# A helical minibinder against a Pectobacterium iron-sulfur protein

The target is a 2Fe-2S iron-sulfur cluster-binding protein from Pectobacterium, possibly one domain of it. Its site combines strands bearing charged and aliphatic side chains with a largely hydrophobic helical surface.

Target sequence: MKMAVYKVKDVATRTEIEVPDDVYILDAFEEAGVDLPYSCRAGACSSCVALRISGQVDQSDASFLDDIQKKYFVLLCSAYPQSDCVIKSGVEELLTEVDFDKLENGWELISGFENESS

Starting binder, 94 residues: PPAAEELLEKVVERFKLRAELQFFDNEEVREEVKEFIEEMGERVRAGEPDEEEIEEEEERLAEKMDDEDRDIFIALIEEFRAMLEMIREMRQSN

Predicted complex (target, then binder):
């Protein structure tokens, strides 16, 4: 049975690994010997949060991030890759510093194009 | 066509916001990347292809960055360029 496998690069640790589309990104990095931040591992906290630099993920299992936050951030413990991705791990404090109302307004200006499937 | 022009404007603004976030800790790099994104968008608006001038500016910016910022920059611009090519194709197919 052939599974899609994507390259996921973390710029913070400067590591790149292959992650099947049915394996959580955090789990794949740990199997590769790269320890990334986490706490709950259930998508219910922000300790495993990373910036989504490029690429797509499925993080429908994540409950801590709202729909706008999910456009910019990824909970690595509950996200599957859907394409080759570049992420930046270790950005939990950034999550508390960002003005999401400002980001939401900017996102909404891309009406119809980016709003169809979040 | 008006739809392609509206999409171009929105895509440029989206990527400027992404640069704002992805280069949060480095204001100088952040502002230069945002300006580069605007410049790339202006060339598409004018119907001009990316040329050596854009490649030279991209290299100049990348050389000023540390390894982490450079990786972020490359990844961001590759995605942006792909969306710009889609817009160019929309303008050409009609």
């Amino acid at each position: 049975m052939k599974m899609a496998v994507y390259k996921v690069k973390d710029v913070a640790t400067r590591t790149e690994i292959e992650v099947p589309d049915d394996v959580y990104i955090l789990d794949a990095f740990e199997e590769a010997g790269v320890d990334l931040p986490y706490s709950c591992r259930a998508g219910a906290c922000s300790s495993c949060v990373a910036l989504r630099i490029s690429g797509q993920v499925d993080q429908s299992d994540a409950s801590f991030l709202d729909d706008i936050q999910k456009k910019y951030f990824v909970l690595l413990c509950s996200a599957y890759p859907q394409s080759d991705c570049v992420i930046k791990s270790g950005v939990e404090e950034l999550l508390t510093e960002v003005d999401f109302d400002k980001l939401e307004n900017g996102w909404e200006l891309i009406s119809g194009f980016e709003n169809e499937s979040s | 066509p008006p739809a392609a022009e509206e999409l171009l404007e929105k895509v440029v603004e989206r990527f400027k916001l992404r640069a704002e976030l992805q280069f949060f800790d480095n204001e100088e790099v952040r502002e230069e990347v945002k300006e580069f994104i605007e410049e790339m968008g202006e060339r598409v608006r004018a119907g001009e292809p990316d040329e050596e001038e854009i490649e030279e500016e991209e290299e100049r910016l990348a050389e000023k960055m540390d390894d982490e910022d450079r990786d972020i920059f490359i990844a961001l611009i590759e995605e942006f360029r792909a969306m710009l090519e889609m817009i160019r194709e929309m303008r050409q197919s009609n």

The binder's helix 1 lies across target Leu51, Ile53, Tyr72 and Trp107, while helix 4 presents acids to target Lys9, Arg14 and Lys88. All structures and binding outcomes here are computer predictions, not measurements. Each step is compared with the reference, the best design so far, initially the starting binder.

## Helix 1 and the acidic face of helix 4

The first step, L7M+K10V, leaves computed binding about the same. Binder position 7 has no steady contact either way. Val10 reaches target Ile110 where lysine had no stable partner, without evident benefit, and the reference stays.

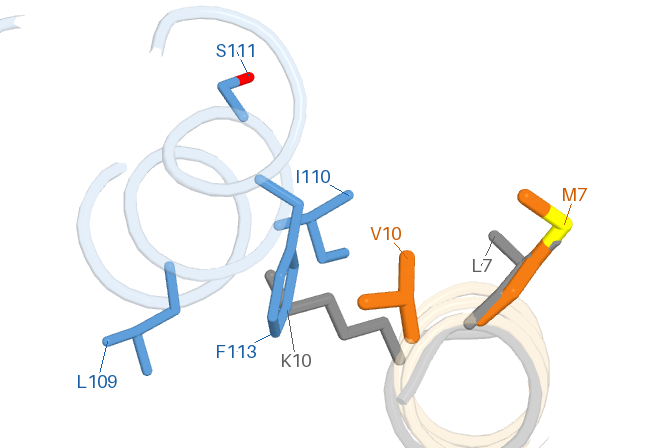
K10V and L7M near target Leu109, Ile110 and Phe113, with old side chains gray, new ones orange and target residues blue. In every panel, a dashed line is a polar contact in that particular model; the text goes by what most predictions agree on, which may be fewer bonds.

F24H+D71M+E79K is a far poorer predicted binder, with no reliable placement on the target. Binder Phe24 had touched target Leu94, Asp71 had paired with target Lys9 and Arg14, and Glu79 had met target Ser54. Removing acids from a face opposite basic residues is a plausible cause.

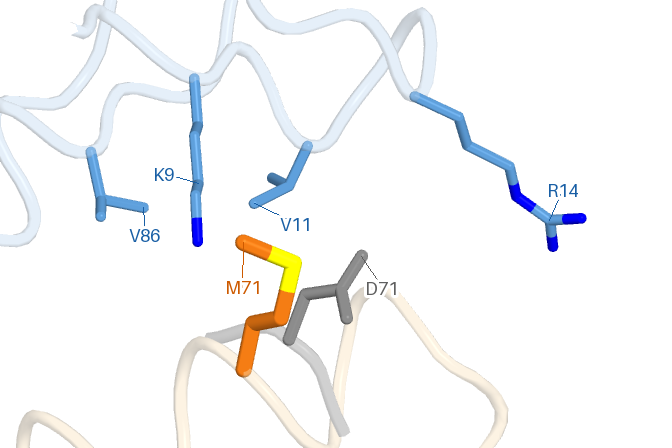
D71M beside target Lys9, Val11, Arg14 and Val86.

With R18G+D71I, computed binding drops sharply and the model cannot settle on a complex. Glycine cannot supply binder Arg18's hydrogen bond to the target's Ile53 backbone, nor isoleucine Asp71's salt bridges. Either loss could matter.

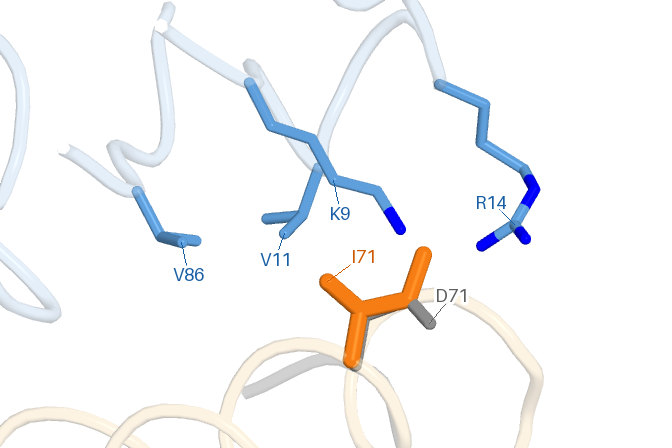
D71I, overlaid on the earlier pose, with target Lys9, Val11, Arg14 and Val86.

L21S+I72L+E79Y is predicted to bind much worse, again without a dependable pose. Binder Leu21 had nestled among target Leu51, Tyr72, Phe73 and Val98, a greasy patch that small, polar serine should suit poorly. The other edits alter helix 4 where it met target Val11, Ile53 and Ser54, so the cause remains open.

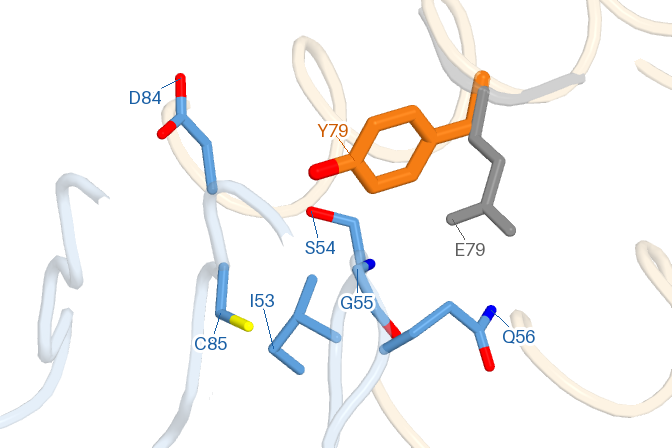
E79Y, overlaid on the earlier pose, near target Ile53, Ser54 and Gly55.

## Around the target's Tyr72

The modelled interface deteriorates with L17F+D71E. Binder Phe17 trades leucine's contact with target Gly106 for Tyr72, Val98, Phe100 and Leu103. However, the longer Glu71 pairs with target Lys9 but not Arg14, and binder Gln22 loses its hydrogen bonds to the target backbone. Added hydrophobic contact does not guarantee a gain.

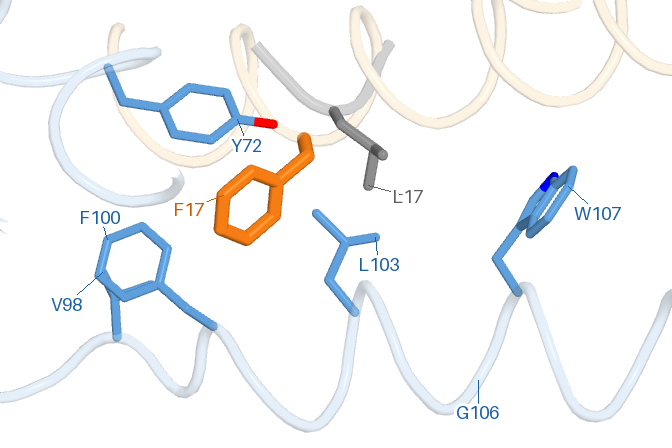
L17F among target Tyr72, Val98, Phe100 and Leu103.

R14Y+L21M+M86R is a better predicted binder and becomes the reference. Binder Arg14 had leaned on target Trp107, whereas Tyr14 spreads across Tyr72, Gly106, Leu109 and Ile110. Met21 keeps target Tyr72 and Phe73, exchanging Leu51 and Val98 for Leu103, and previously unengaged position 86 reaches target Phe113. Broader coverage of the helical surface probably helps, even as Gln22's hydrogen bonds disappear, but no edit can be credited alone.

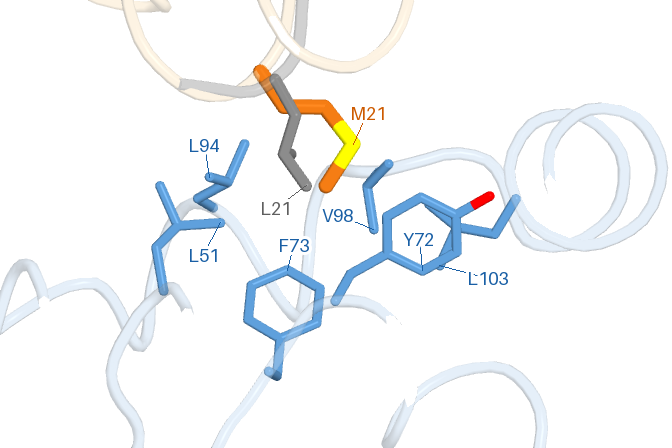
L21M with target Leu51, Tyr72, Phe73 and Leu103.

## The edges of helix 1 and the strand at Ile53

Computed binding goes down with K10T+D71G, and the binder shifts on the target. Thr10 touches target Leu109 just as lysine did, but Gly71 gives up the salt bridge to target Lys9. That loss, perhaps with glycine's weak helix propensity, is the likelier explanation.

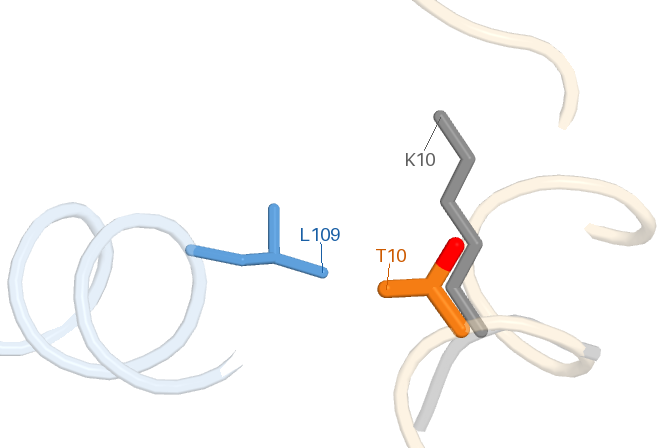
K10T by target Leu109, with the old binder superposed on the new pose.

The modelled interface improves with V11T+Q22A, and both edits are carried forward. Binder position 11 only grazes target Ile110 before and after. Gln22 had rested against target Ile53, while alanine just brushes the strands. Binder Glu79 gains a salt bridge to target Arg52, and Met21 exchanges target Phe73 for Leu51. The smaller side chain may let the helices settle more comfortably.

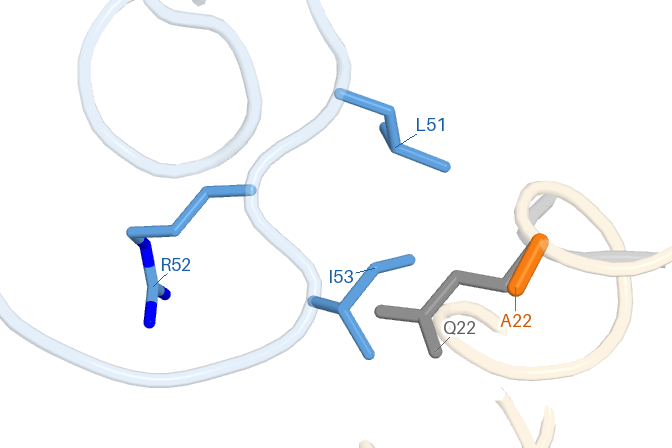
Q22A opposite target Leu51, Arg52 and Ile53.

R18L+L61M+S93A is predicted to bind far worse, in a shifted pose. Binder positions 61 and 93 make no lasting contact in either form. Leu18 retains target Tyr72 and removes a positive charge near target Arg52, but forfeits the hydrogen bond to the Ile53 backbone. That bond may be worth more than the repulsion costs.

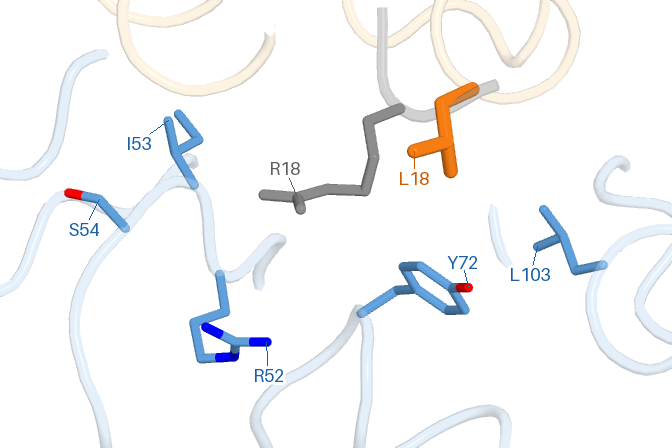
R18L with target Arg52, Ile53 and Tyr72.

R18L+M21I+D67E is a poorer predicted binder. Binder Ile21 adds target Leu94 and Val98 to methionine's partners, and Glu67 forms a salt bridge with target Arg14, which aspartate only touched. These gains apparently fail to offset losses that include Arg18's hydrogen bond and Glu79's pairing with target Arg52.

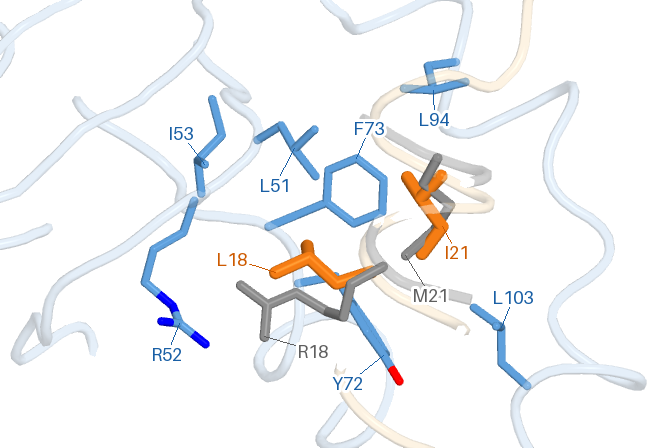
M21I and R18L against target Leu51, Arg52, Ile53, Tyr72 and Leu94.

## The strands and the target's helical surface

Computed binding falls steeply with D71T+E79R. Binder Thr71 offers target Lys9 a hydrogen bond in place of a salt bridge. Arg79 abandons target Arg52 and Ser54 to pair with Glu114, and Arg18's backbone bond is lost too. The strands seem to prefer an acidic partner.

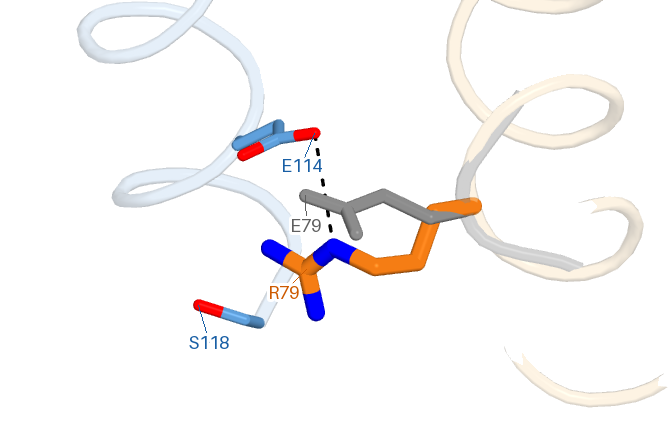
E79R near target Glu114 and Ser118, with the old binder superposed on the new pose.

Y14V+F24M+L76V is a much poorer predicted binder. Binder Val14 keeps target Tyr72 but no longer reaches Gly106 or Ile110. Met24 still meets target Leu94, and position 76 still skims Ile53, so losing tyrosine's broad ring is the most visible explanation.

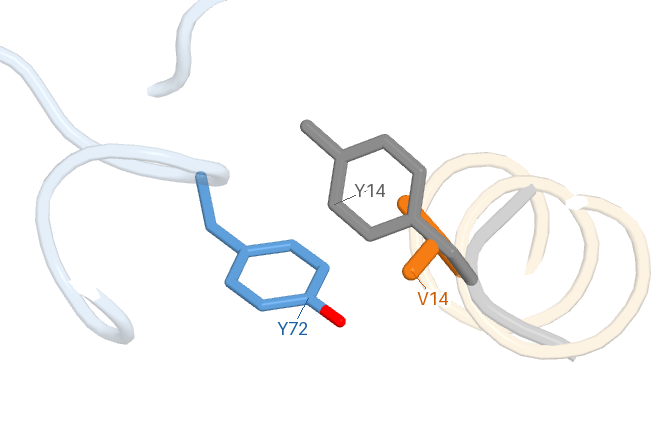
Y14V beside target Tyr72, with the old binder superposed on the new pose.

A22L+A75V+R86L is predicted to bind worse. Binder Leu22 now presses against target Leu51, Val75 moves from target Val86 to Ile53, and Leu86 loses arginine's contact with target Phe113. Extra bulk against the strands may disturb the fit, though the lost contact could equally contribute.

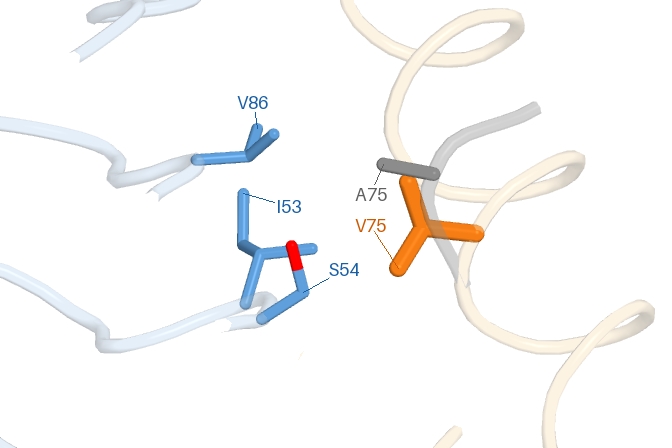
A75V with target Ile53, Ser54 and Val86.

With K10P+T11P, computed binding is essentially unchanged, and the reference stands. Binder Pro10 still meets target Leu109, and Pro11 remains marginal to Ile110. Prolines usually disrupt helices, so this tolerance says little about whether the binder would fold.

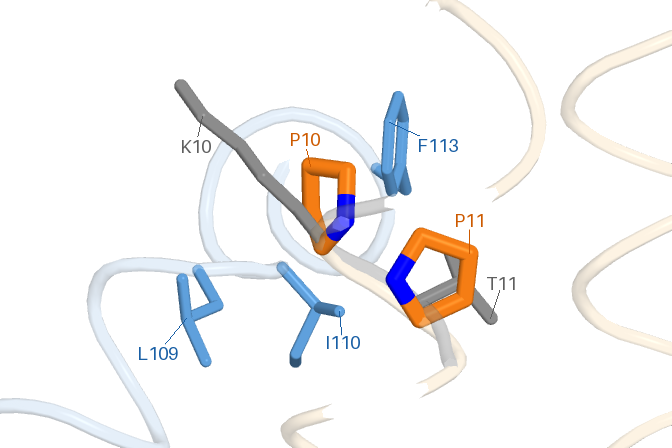
K10P and T11P near target Leu109, Ile110 and Phe113.

## Across Arg52, Ile53 and Lys9

The modelled interface deteriorates markedly with L17N+R18F. Binder Asn17 hydrogen-bonds to target Tyr72 but loses leucine's contact with Lys102. Phe18 covers target Leu51, Arg52, Ile53 and Tyr72, yet cannot donate arginine's hydrogen bond, and Glu79's salt bridge disappears. An aromatic ring seems no substitute here, although burying polar asparagine may also cost.

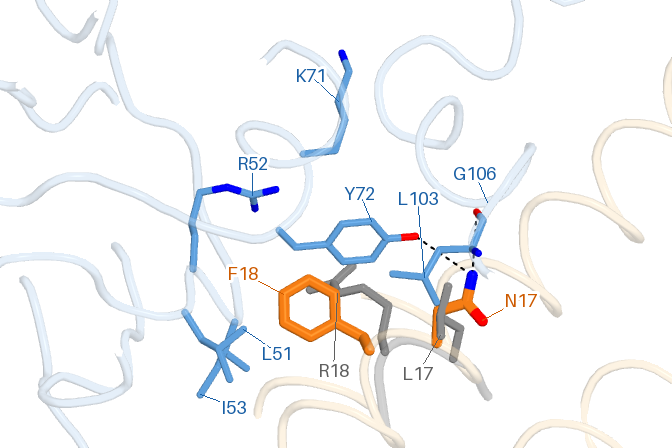
R18F and L17N with target Leu51, Arg52, Ile53 and Tyr72.

R18K+A22Q+E68A is predicted to bind far worse. Binder Lys18 keeps the charge but scarcely reaches target Ile53, suggesting that arginine's guanidinium geometry matters. Restored Gln22 rests on Ile53 again, while Ala68 loses the salt bridge to target Lys88 and Glu79 loses its own to Arg52. Each could contribute.

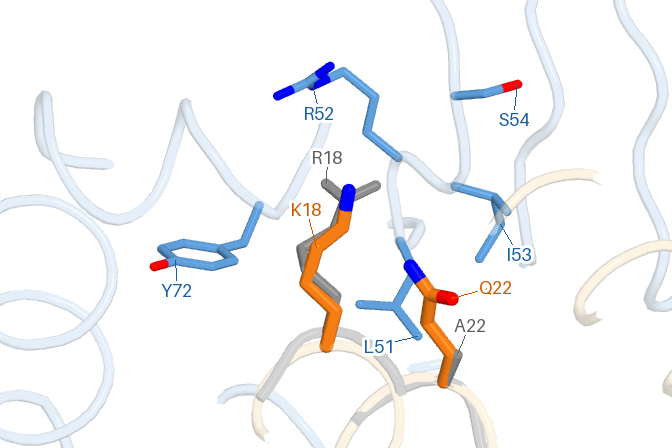
R18K and A22Q opposite target Leu51, Arg52, Ile53 and Tyr72.

D71E+A75G sends computed binding far down. Binder Glu71 preserves the salt bridge to target Lys9, but Gly75 loses target Val86, and Arg18's backbone bond goes. Charge alone is apparently insufficient: the longer acid, a helix loosened by glycine, or both may spoil the fit.

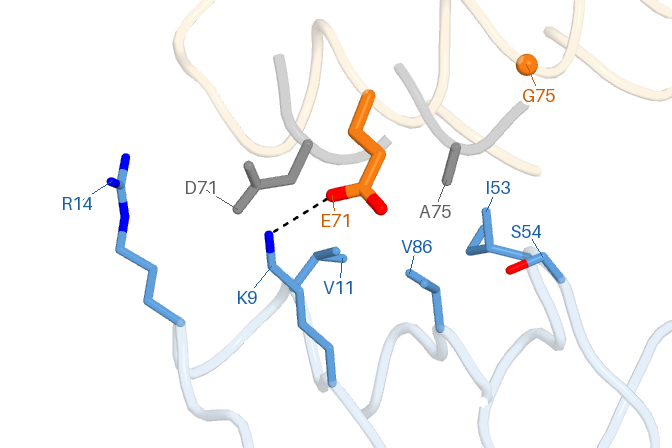
D71E and A75G facing target Lys9, Val11, Ile53 and Val86.

## What the target asks of a binder

The best design combines R14Y+L21M+M86R with V11T+Q22A. It is a far better predicted binder than the start, with a confidently modelled interface.

Final sequence: PPAAEELLEKTVEYFKLRAEMAFFDNEEVREEVKEFIEEMGERVRAGEPDEEEIEEEEERLAEKMDDEDRDIFIALIEEFRAMLERIREMRQSN

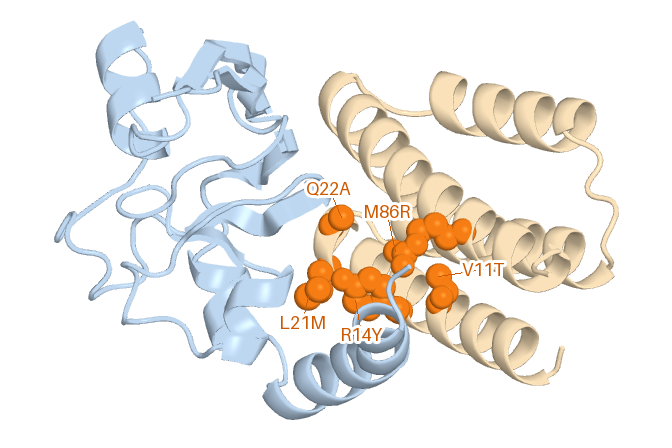
The final complex, target pale blue and binder pale orange, with side chains that differ from the start as orange spheres.

The predictions favor hydrophobic coverage around target Tyr72: a broad aromatic at binder position 14, leucine at 17 and flexible methionine at 21, with Phe24 against target Leu94. Binder Leu7, Met83, Arg86 and Met90 gather around target Phe113.

Along the strands, they favor binder Arg18 bonded to the target's Ile53 backbone, and the acids Glu68, Asp71 and Glu79 facing target Lys88, Lys9 and Arg52 respectively. Small alanines suit binder positions 22 and 75, with Ile72 against target Val11 and Ile53, while positions 10 and 11 appear permissive.

Every variant replacing Arg18, Asp71 or Glu79 is predicted to bind worse, even with a like-charged substitute, though each also carries other edits. The predictions argue against disturbing those residues, shrinking Tyr14, or adding bulk at the expense of the polar contacts.